# Tuning a minibinder against a DUF3598 domain-containing protein

The target is a DUF3598 domain-containing protein from Bacteroidota, and the sequence here may be just one domain of it. The site is a broad surface of β-strands, rich in aromatic and aliphatic side chains and bordered by loops.

Target sequence: MVKLTENRHTFLSCEGIWKSIGYYTGADGEIFTIEGESRIRKERSELIAEIKFSAISGNSMMVRHKFKIIPEVKKDDARWQTALICGIQMDGRIMYMNEYIFLLYQASDSVFSGVENLEMVSETHYKNHGYVFMHEKKIAAWILDWHRVG

Starting minibinder, 65 residues: MVIDLDEEEMKELVKEYLKELLKDENGITEEEIEKLVKSFMSVFGRMSGLSLILLDFMIKKKKKK

Computed backbone of the complex, before any changes:
């Protein structure tokens, strides 16, 4: 069986500007439509991602945050570190596997856990969905389509 | 209105979110909430999860006024 030995991903692995639209549901089960923008740029040997989300309902409310993507020794693996928490060690991992990107973490106290999956549909289109749990209770879920615009 | 949160504002909003999420739990102390804030931020201080949870919370918090 032939295995892929190269990281072919274009999202979260190289520079780009991406826009998204999709759905979010929280612990209360209410579903709403969201849109997002991701700007990823290279600084030295790391990537800086800035992500913005807003609800389509027209309140103009927007939440933004930044994080670093730090390559590991193996090129199919990386860590992420948020710029929101200076000096705090991030325990998140990014794994680049064929057409999928997996982001996963479980806190050492096992209270919070989460998974996020991105499927490369093409070099300019990813399907994204994720879940967040507190113990066994889902407290968030989302489904997004990301499209590259630059 | 556009709201751009800095790190301290994000921490305080997460604390408010967790207090609301756990409002029906017995015996949750302020110290325990602070530990949960740290745990939450370390797990979800990245792209999609944190931003989306806080966006949802802020929208719903605004509606209660």
């Amino acid at each position: 069986m032939v295995k892929l030995t190269e990281n072919r991903h274009t999202f979260l692995s190289c520079e780009g500007i991406w826009k998204s639209i999709g759905y979010y549901t929280g612990a209360d089960g209410e579903i709403f439509t969201i849109e997002g923008e991701s700007r990823i740029r290279k600084e030295r040997s790391e990537l800086i991602a800035e992500i913005k989300f807003s609800a389509i309902s027209g309140n103009s409310m927007m939440v933004r945050h930044k994080f670093k993507i730090i390559p590991e020794v193996k090129k199919d693996d990386a860590r992420w570190q948020t710029a929101l928490i200076c000096g705090i060690q991030m325990d998140g991992r990014i794994m680049y596997m064929n057409e999928y990107i997996f982001l996963l973490y479980q806190a050492s106290d096992s209270v919070f856990s989460g998974v996020e999956n991105l499927e490369m549909v093409s070099e300019t289109h990813y399907k994204n969905h994720g879940y967040v749990f507190m113990h066994e209770k889902k407290i968030a879920a989302w489904i997004l389509d990301w499209h590259r615009v630059g | 209105m556009v709201i751009d949160l800095d790190e301290e504002e994000m921490k305080e909003l997460v604390k408010e979110y967790l207090k609301e999420l756990l409002k029906d739990e017995n015996g949750i102390t302020e110290e325990e909430i602070e530990k949960l804030v740290k745990s939450f931020m370390s797990v979800f201080g990245r792209m999609s999860g944190l931003s989306l949870i806080l966006l949802d919370f802020m929208i719903k918090k605004k509606k209660k006024k």

All structures and binding changes here come from computational prediction, and none is measured.

The binder has a short strand and three helices. At the start, its strand lies beside target M61, M62 and R64, while helices 1 and 2 gather around target F112. A loop runs past target H65 into helix 3, which covers target Y24, F53 and W142. Each mutant is built on the best design so far, called the working design, and compared with it.

## Mutant 1: M1→D and D4→Q

The binder bearing M1→D and D4→Q is predicted to engage the target about as tightly as the starting design does. Both swaps are in the strand. Position 1 only grazes target S60 and M61 with either side chain. Position 4 trades its salt bridge to target R64 for a hydrogen bond, which suggests that a neutral polar partner can serve there. Neither swap is kept.

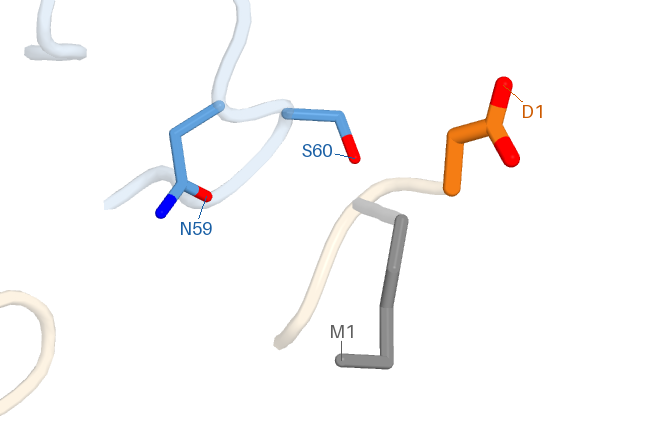
Binder M1→D near target N59 and S60, with the old side chain gray, the new one orange and target residues blue. The close-ups each come from a single predicted structure, whose polar contacts are dashed; the text follows the consensus of the predictions, so the two can differ.

## Mutant 2: M41→Q, L52→K and I53→L

The combination of M41→Q, L52→K and I53→L is computed to be affinity-reducing. Originally, M41 in helix 2 touches target I85. In helix 3, L52 nestles among target Y24, I34, F53 and W142, and I53 meets target V132 and A140. The mutant cannot be placed reliably, so its contacts are unknown. Burying a lysine's charge in a greasy pocket is a plausible cost, but the other swaps could contribute. The starting design stays.

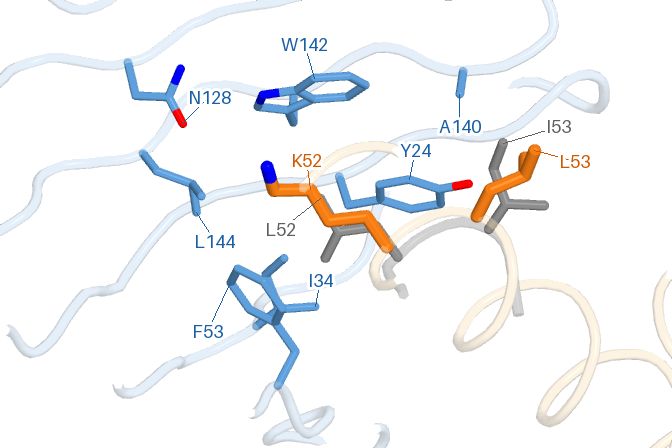
Binder L52→K and I53→L, with target Y24, I34, F53, A140 and W142.

## Mutant 3: L18→M, S39→L and M47→Q

With L18→M, S39→L and M47→Q, the complex is expected to form about as readily as before. Position 18 in helix 1 stays against target F112. Position 39 in helix 2 gives up a hydrogen bond to target D109 and adds nonpolar contact with V111. In the loop, Q47 touches target E116, where methionine touches F67 and makes a backbone hydrogen bond to H65. Binder E8 also picks up target C86. These gains and losses may cancel, and nothing is carried forward.

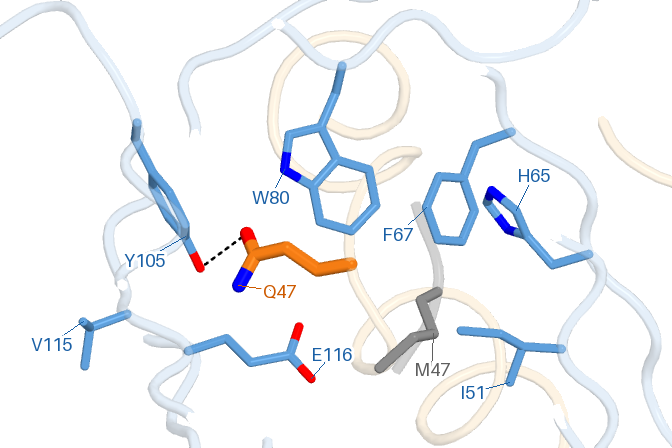
Binder M47→Q, with target H65, F67, W80, Y105 and E116.

## Mutant 4: M47→G

Taken on its own, M47→G appears to favor binding in the prediction. The loop keeps its backbone hydrogen bond to target H65 but loses side-chain contact with F67. Binder V43 gains target Q106, while binder L21 and I53 lose target M134 and V132, respectively. The contacts alone do not explain the gain. Glycine allows backbone angles that other residues find costly, so the loop may settle more comfortably. G47 enters the working design.

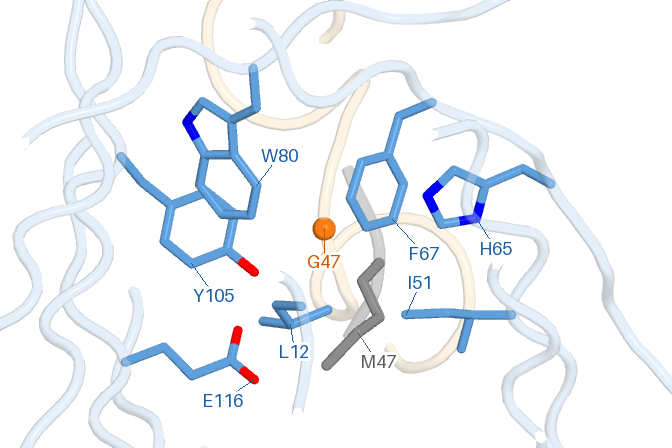
Binder M47→G, with target I51, H65, F67, W80 and Y105.

## Mutant 5: F40→Y, L50→F and L52→A

Carrying F40→Y, L50→F and L52→A, the binder is predicted to hold the target less tightly than the working design does. Y40 in helix 2 remains against target F112. In helix 3, L50 only skims target H65, whereas F50 reaches target F112, S113 and V132. A52 keeps target Y24 but loses I34, F53 and W142. Underfilling that pocket could hurt, though this mutant cannot separate the three effects. All are dropped.

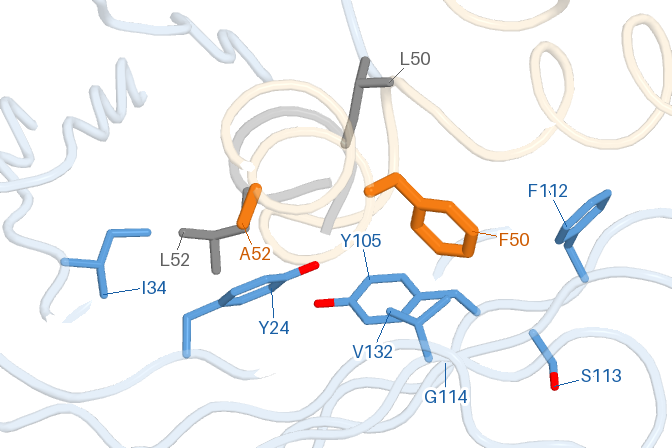
Binder L52→A and L50→F, with target Y24, I34, F112, S113 and V132.

## Mutant 6: L22→I

L22→I is classed as affinity-neutral in the prediction. This helix 1 position leans on target M134 with either isomer, so the contact seems indifferent to where the side chain branches. Binder R46 gains contact with target D91 without evident benefit. The working design keeps L22.

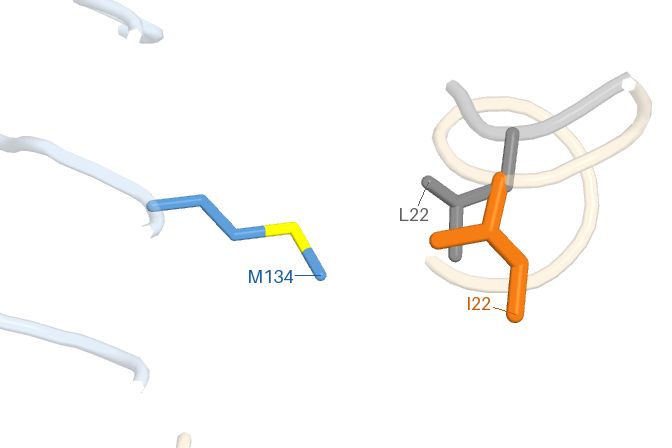
Binder L22→I beside target M134.

## Mutant 7: V43→A

After V43→A, the modelled complex forms about as readily as before. Valine in helix 2 touches target Y105, Q106, A107 and F112, and alanine retains all but Y105. Nearby, binder S39 moves its hydrogen bond from target S110 to D109. Valine's extra methyl groups seem dispensable, but removing them brings no clear gain, so V43 stays.

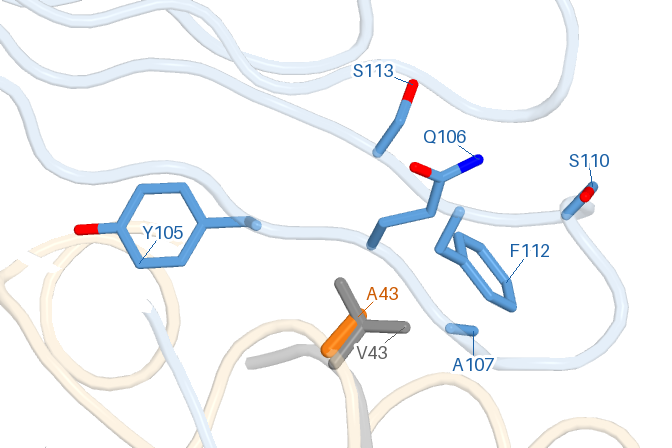
Binder V43→A, with target Y105, Q106, A107 and F112.

## Mutant 8: L18→M and S51→L

Taken together, L18→M and S51→L are predicted to disfavor binding. Position 18 still meets target F112. In helix 3, S51 touches target V63 and hydrogen-bonds to H65. Leucine cannot make that side-chain bond, and it spreads across target I51, F53, V63, R64 and H65. Binder G47 also loses its backbone bond to target H65, and binder L55 loses target V63.

Since L18→M was part of a neutral combination earlier, crowding by L51 is the likelier cause, though it is not tested alone. Extra nonpolar contact may not repay disrupted hydrogen bonds. Neither swap is kept.

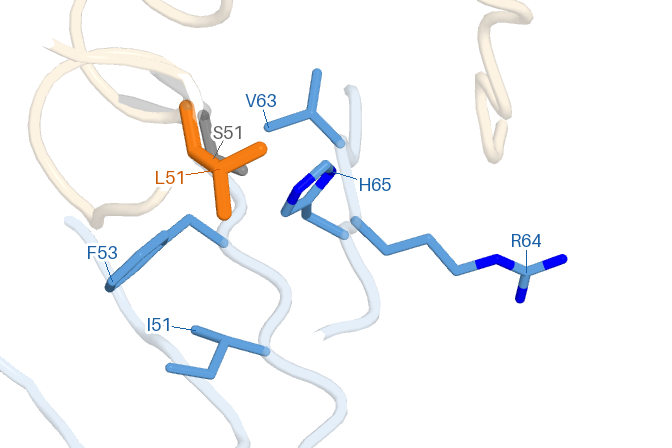
Binder S51→L, with target I51, F53, V63, R64 and H65.

## Mutant 9: F40→Y

The binder bearing only F40→Y is predicted to engage the target less tightly than the working design does. F40 rests against target F112, but the mutant has no dependable bound structure to compare. Tyrosine adds just a hydroxyl, which may be poorly accommodated in these nonpolar surroundings. This also means the loss in mutant 5 cannot simply be blamed on L52→A. F40 stays.

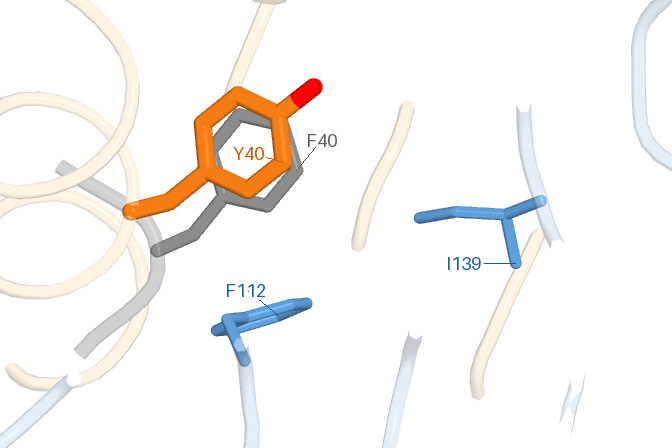
Binder F40→Y, with target F112 and I139.

## Mutant 10: V43→A and G49→P

The pair V43→A and G49→P is computed to be strongly affinity-enhancing. A43 again lets go of target Y105 while keeping Q106, A107 and F112. Near the start of helix 3, G49 offers a backbone hydrogen bond to target Y105, and proline replaces it with a ring that fits against target Y105, V132 and W142. Elsewhere, binder E7 gains target L84 and binder L36 loses target F112.

Because V43→A alone is neutral on the same background, the gain points to G49→P, possibly helped by the smaller A43. Proline probably both fills a hydrophobic gap and stiffens the first turn of the helix, where it is generally well tolerated. Both swaps join the working design.

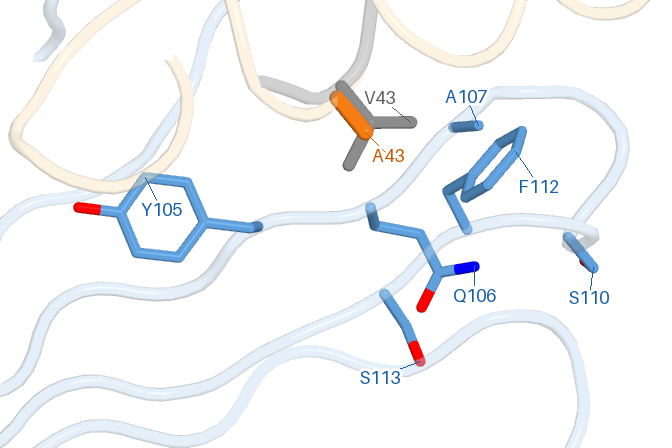
Binder V43→A, with target Y105, Q106, A107, S110 and F112.

## Mutant 11: I3→V, M41→I and M58→V

With I3→V, M41→I and M58→V, the complex is expected to form about as readily as the working design's. V3 preserves contact with target M61 and the backbone pairing with M62. M41 has no stable partner by now, whereas I41 reaches target I85 and I88. V58 in helix 3 keeps target M61 but loses V63. Binder E7 and M10 also lose target L84, and binder S51 loses its bond to target H65, perhaps offsetting the new contacts. None of the swaps is adopted.

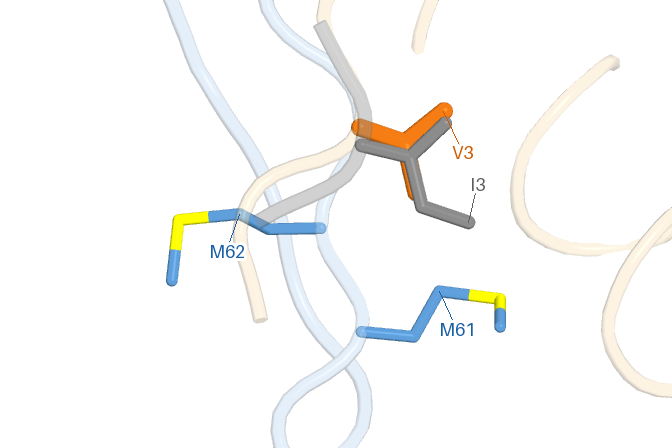
Binder I3→V beside target M61 and M62.

## Mutant 12: G45→D, G47→L and L52→T

As a set, G45→D, G47→L and L52→T are predicted to disfavor binding severely. In the working design, loop residues G45 and G47 make backbone hydrogen bonds to target T82 and H65, respectively, and L52 sits among target Y24, F53 and W142. The mutant's placement is too uncertain to read contacts from. Side chains on the glycines could distort the loop, and threonine is small, polar and a poor helix former. Any of these might matter, and all three swaps are discarded.

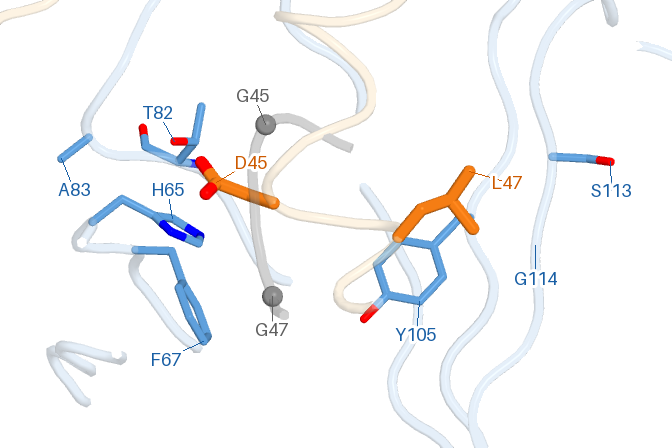
Binder G47→L and G45→D laid onto the working design's pose, with target H65, F67, T82 and Y105.

## Mutant 13: I3→V and M41→I

The binder with I3→V and M41→I is predicted to engage the target about as tightly as the working design does. V3 again maintains the strand contacts, and I41 again finds target I85 and I88. Other contacts shuffle: binder L36 regains target F112, while binder G45 loses its bond to target T82. The similar result for mutant 11 suggests that M58→V was not masking a benefit there. The working design is unchanged.

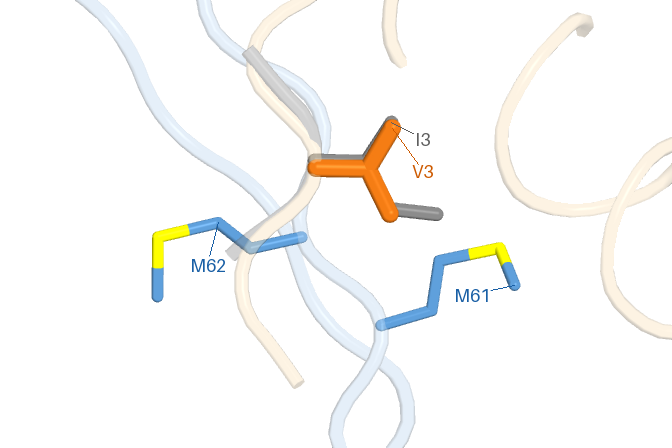
Binder I3→V, with target M61 and M62.

## Mutant 14: E7→M and I53→M

The prediction classes E7→M with I53→M as affinity-reducing. E7 in helix 1 lies along target L84 and I85 and hydrogen-bonds to the backbone of C86, whereas M7 merely touches C86. M53 keeps target A140 and adds V132. Binder M10, R46 and L50 lose target L84, F67 and H65, respectively. Losing glutamate's hold on the target loop is one plausible cause, but the effect of M53 cannot be separated from it. Both swaps are dropped.

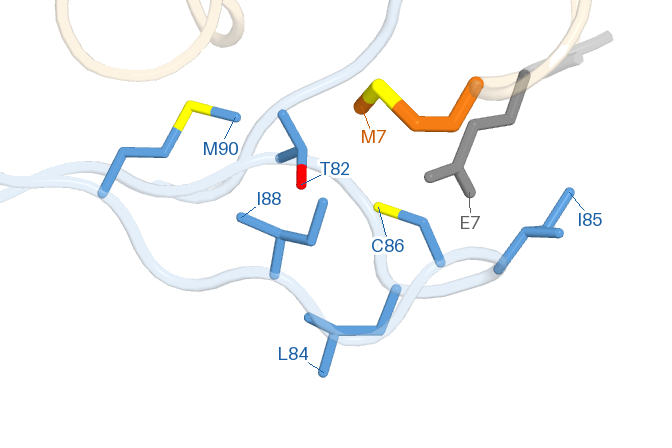
Binder E7→M, with target L84, I85, C86 and I88.

## Mutant 15: M41→I, R46→Y and K63→R

With M41→I, R46→Y and K63→R, the complex is predicted to form more readily. I41 gains target I88. In the loop, Y46 keeps arginine's contacts with target F67 and W80 and extends to M90, G92 and Y105. At the end of helix 3, R63 preserves lysine's salt bridge to target E30. The binder's strand also adds backbone hydrogen bonds to target M62 and R64, while binder L54 and M58 lose target V63.

An aromatic ring suits the largely nonpolar patch around position 46, making tyrosine an attractive explanation. No mutant isolates it, however, so the credit belongs to the set. All three are carried forward.

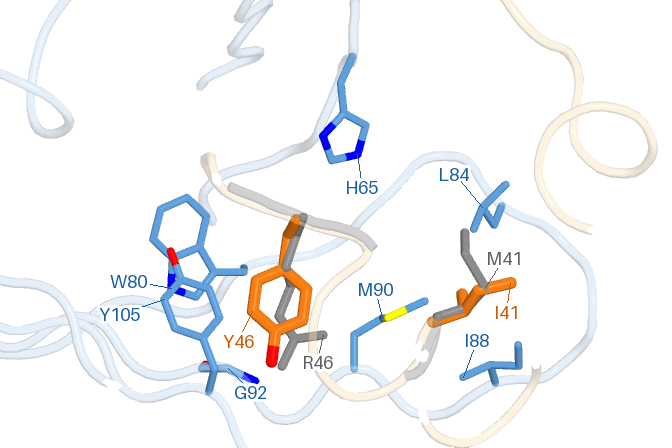
Binder R46→Y and M41→I, with target W80, I88, M90, G92 and Y105.

## Mutant 16: S48→R

Taken on its own, S48→R appears binding-neutral in the prediction. At the start of helix 3, arginine retains serine's contacts with target F53 and W142, reaches W146 and forms a salt bridge with E116. The cost of stripping water from a long, charged side chain and fixing it in place may cancel those gains. S48 stays.

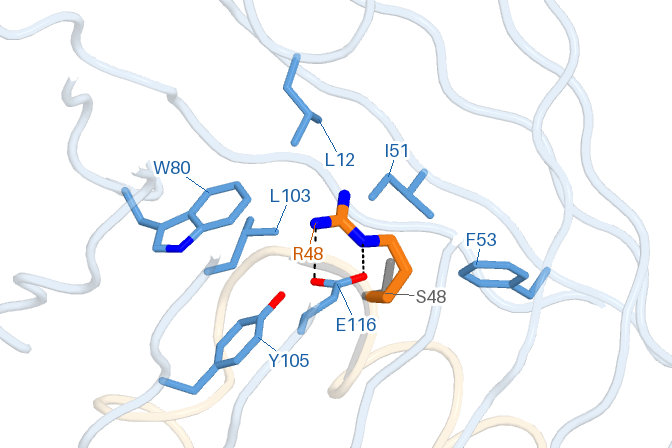
Binder S48→R, with target I51, F53, W80, Y105 and E116.

## The resulting design

The best design overall is mutant 15, which carries M41→I, V43→A, R46→Y, M47→G, G49→P and K63→R. It is predicted to bind far better than the start, and its interface is modelled with confidence.

Final sequence: MVIDLDEEEMKELVKEYLKELLKDENGITEEEIEKLVKSFISAFGYGSPLSLILLDFMIKKKRKK

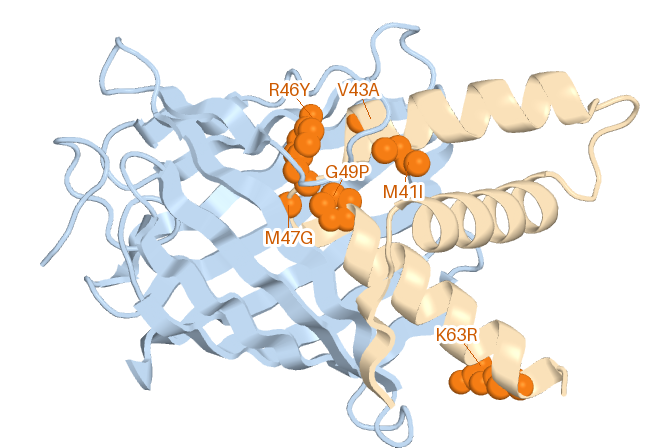
The whole final complex, with the target pale blue, the binder pale orange and side chains that differ from the start as orange spheres.

## What this target wants from a binder

The predictions favor a binder loop with glycines at 45 and 47, whose backbone bonds to target T82 and H65, followed by proline at 49 against target Y105, V132 and W142. Tyrosine at 46 is favored in company with I41 and R63. On either side, the modelled interface rests on hydrophobic residues: binder F40 and F44 at target F112, and binder L52 among target Y24, F53 and W142.

The favored designs also keep a small serine at 51, glutamate at 7, strand pairing along target M62 and R64, and basic residues at 60 and 63 facing target D28 and E30. Binder positions 3, 22 and 43 tolerate the modest aliphatic changes tried.

The predictions argue against tyrosine at 40. Less certainly, because these swaps came in combinations, they discourage a small, polar or charged residue at 52, leucine at 51, methionine at 7, and replacing I53 or the two loop glycines. Added contacts, even a salt bridge, do not by themselves ensure better predicted binding.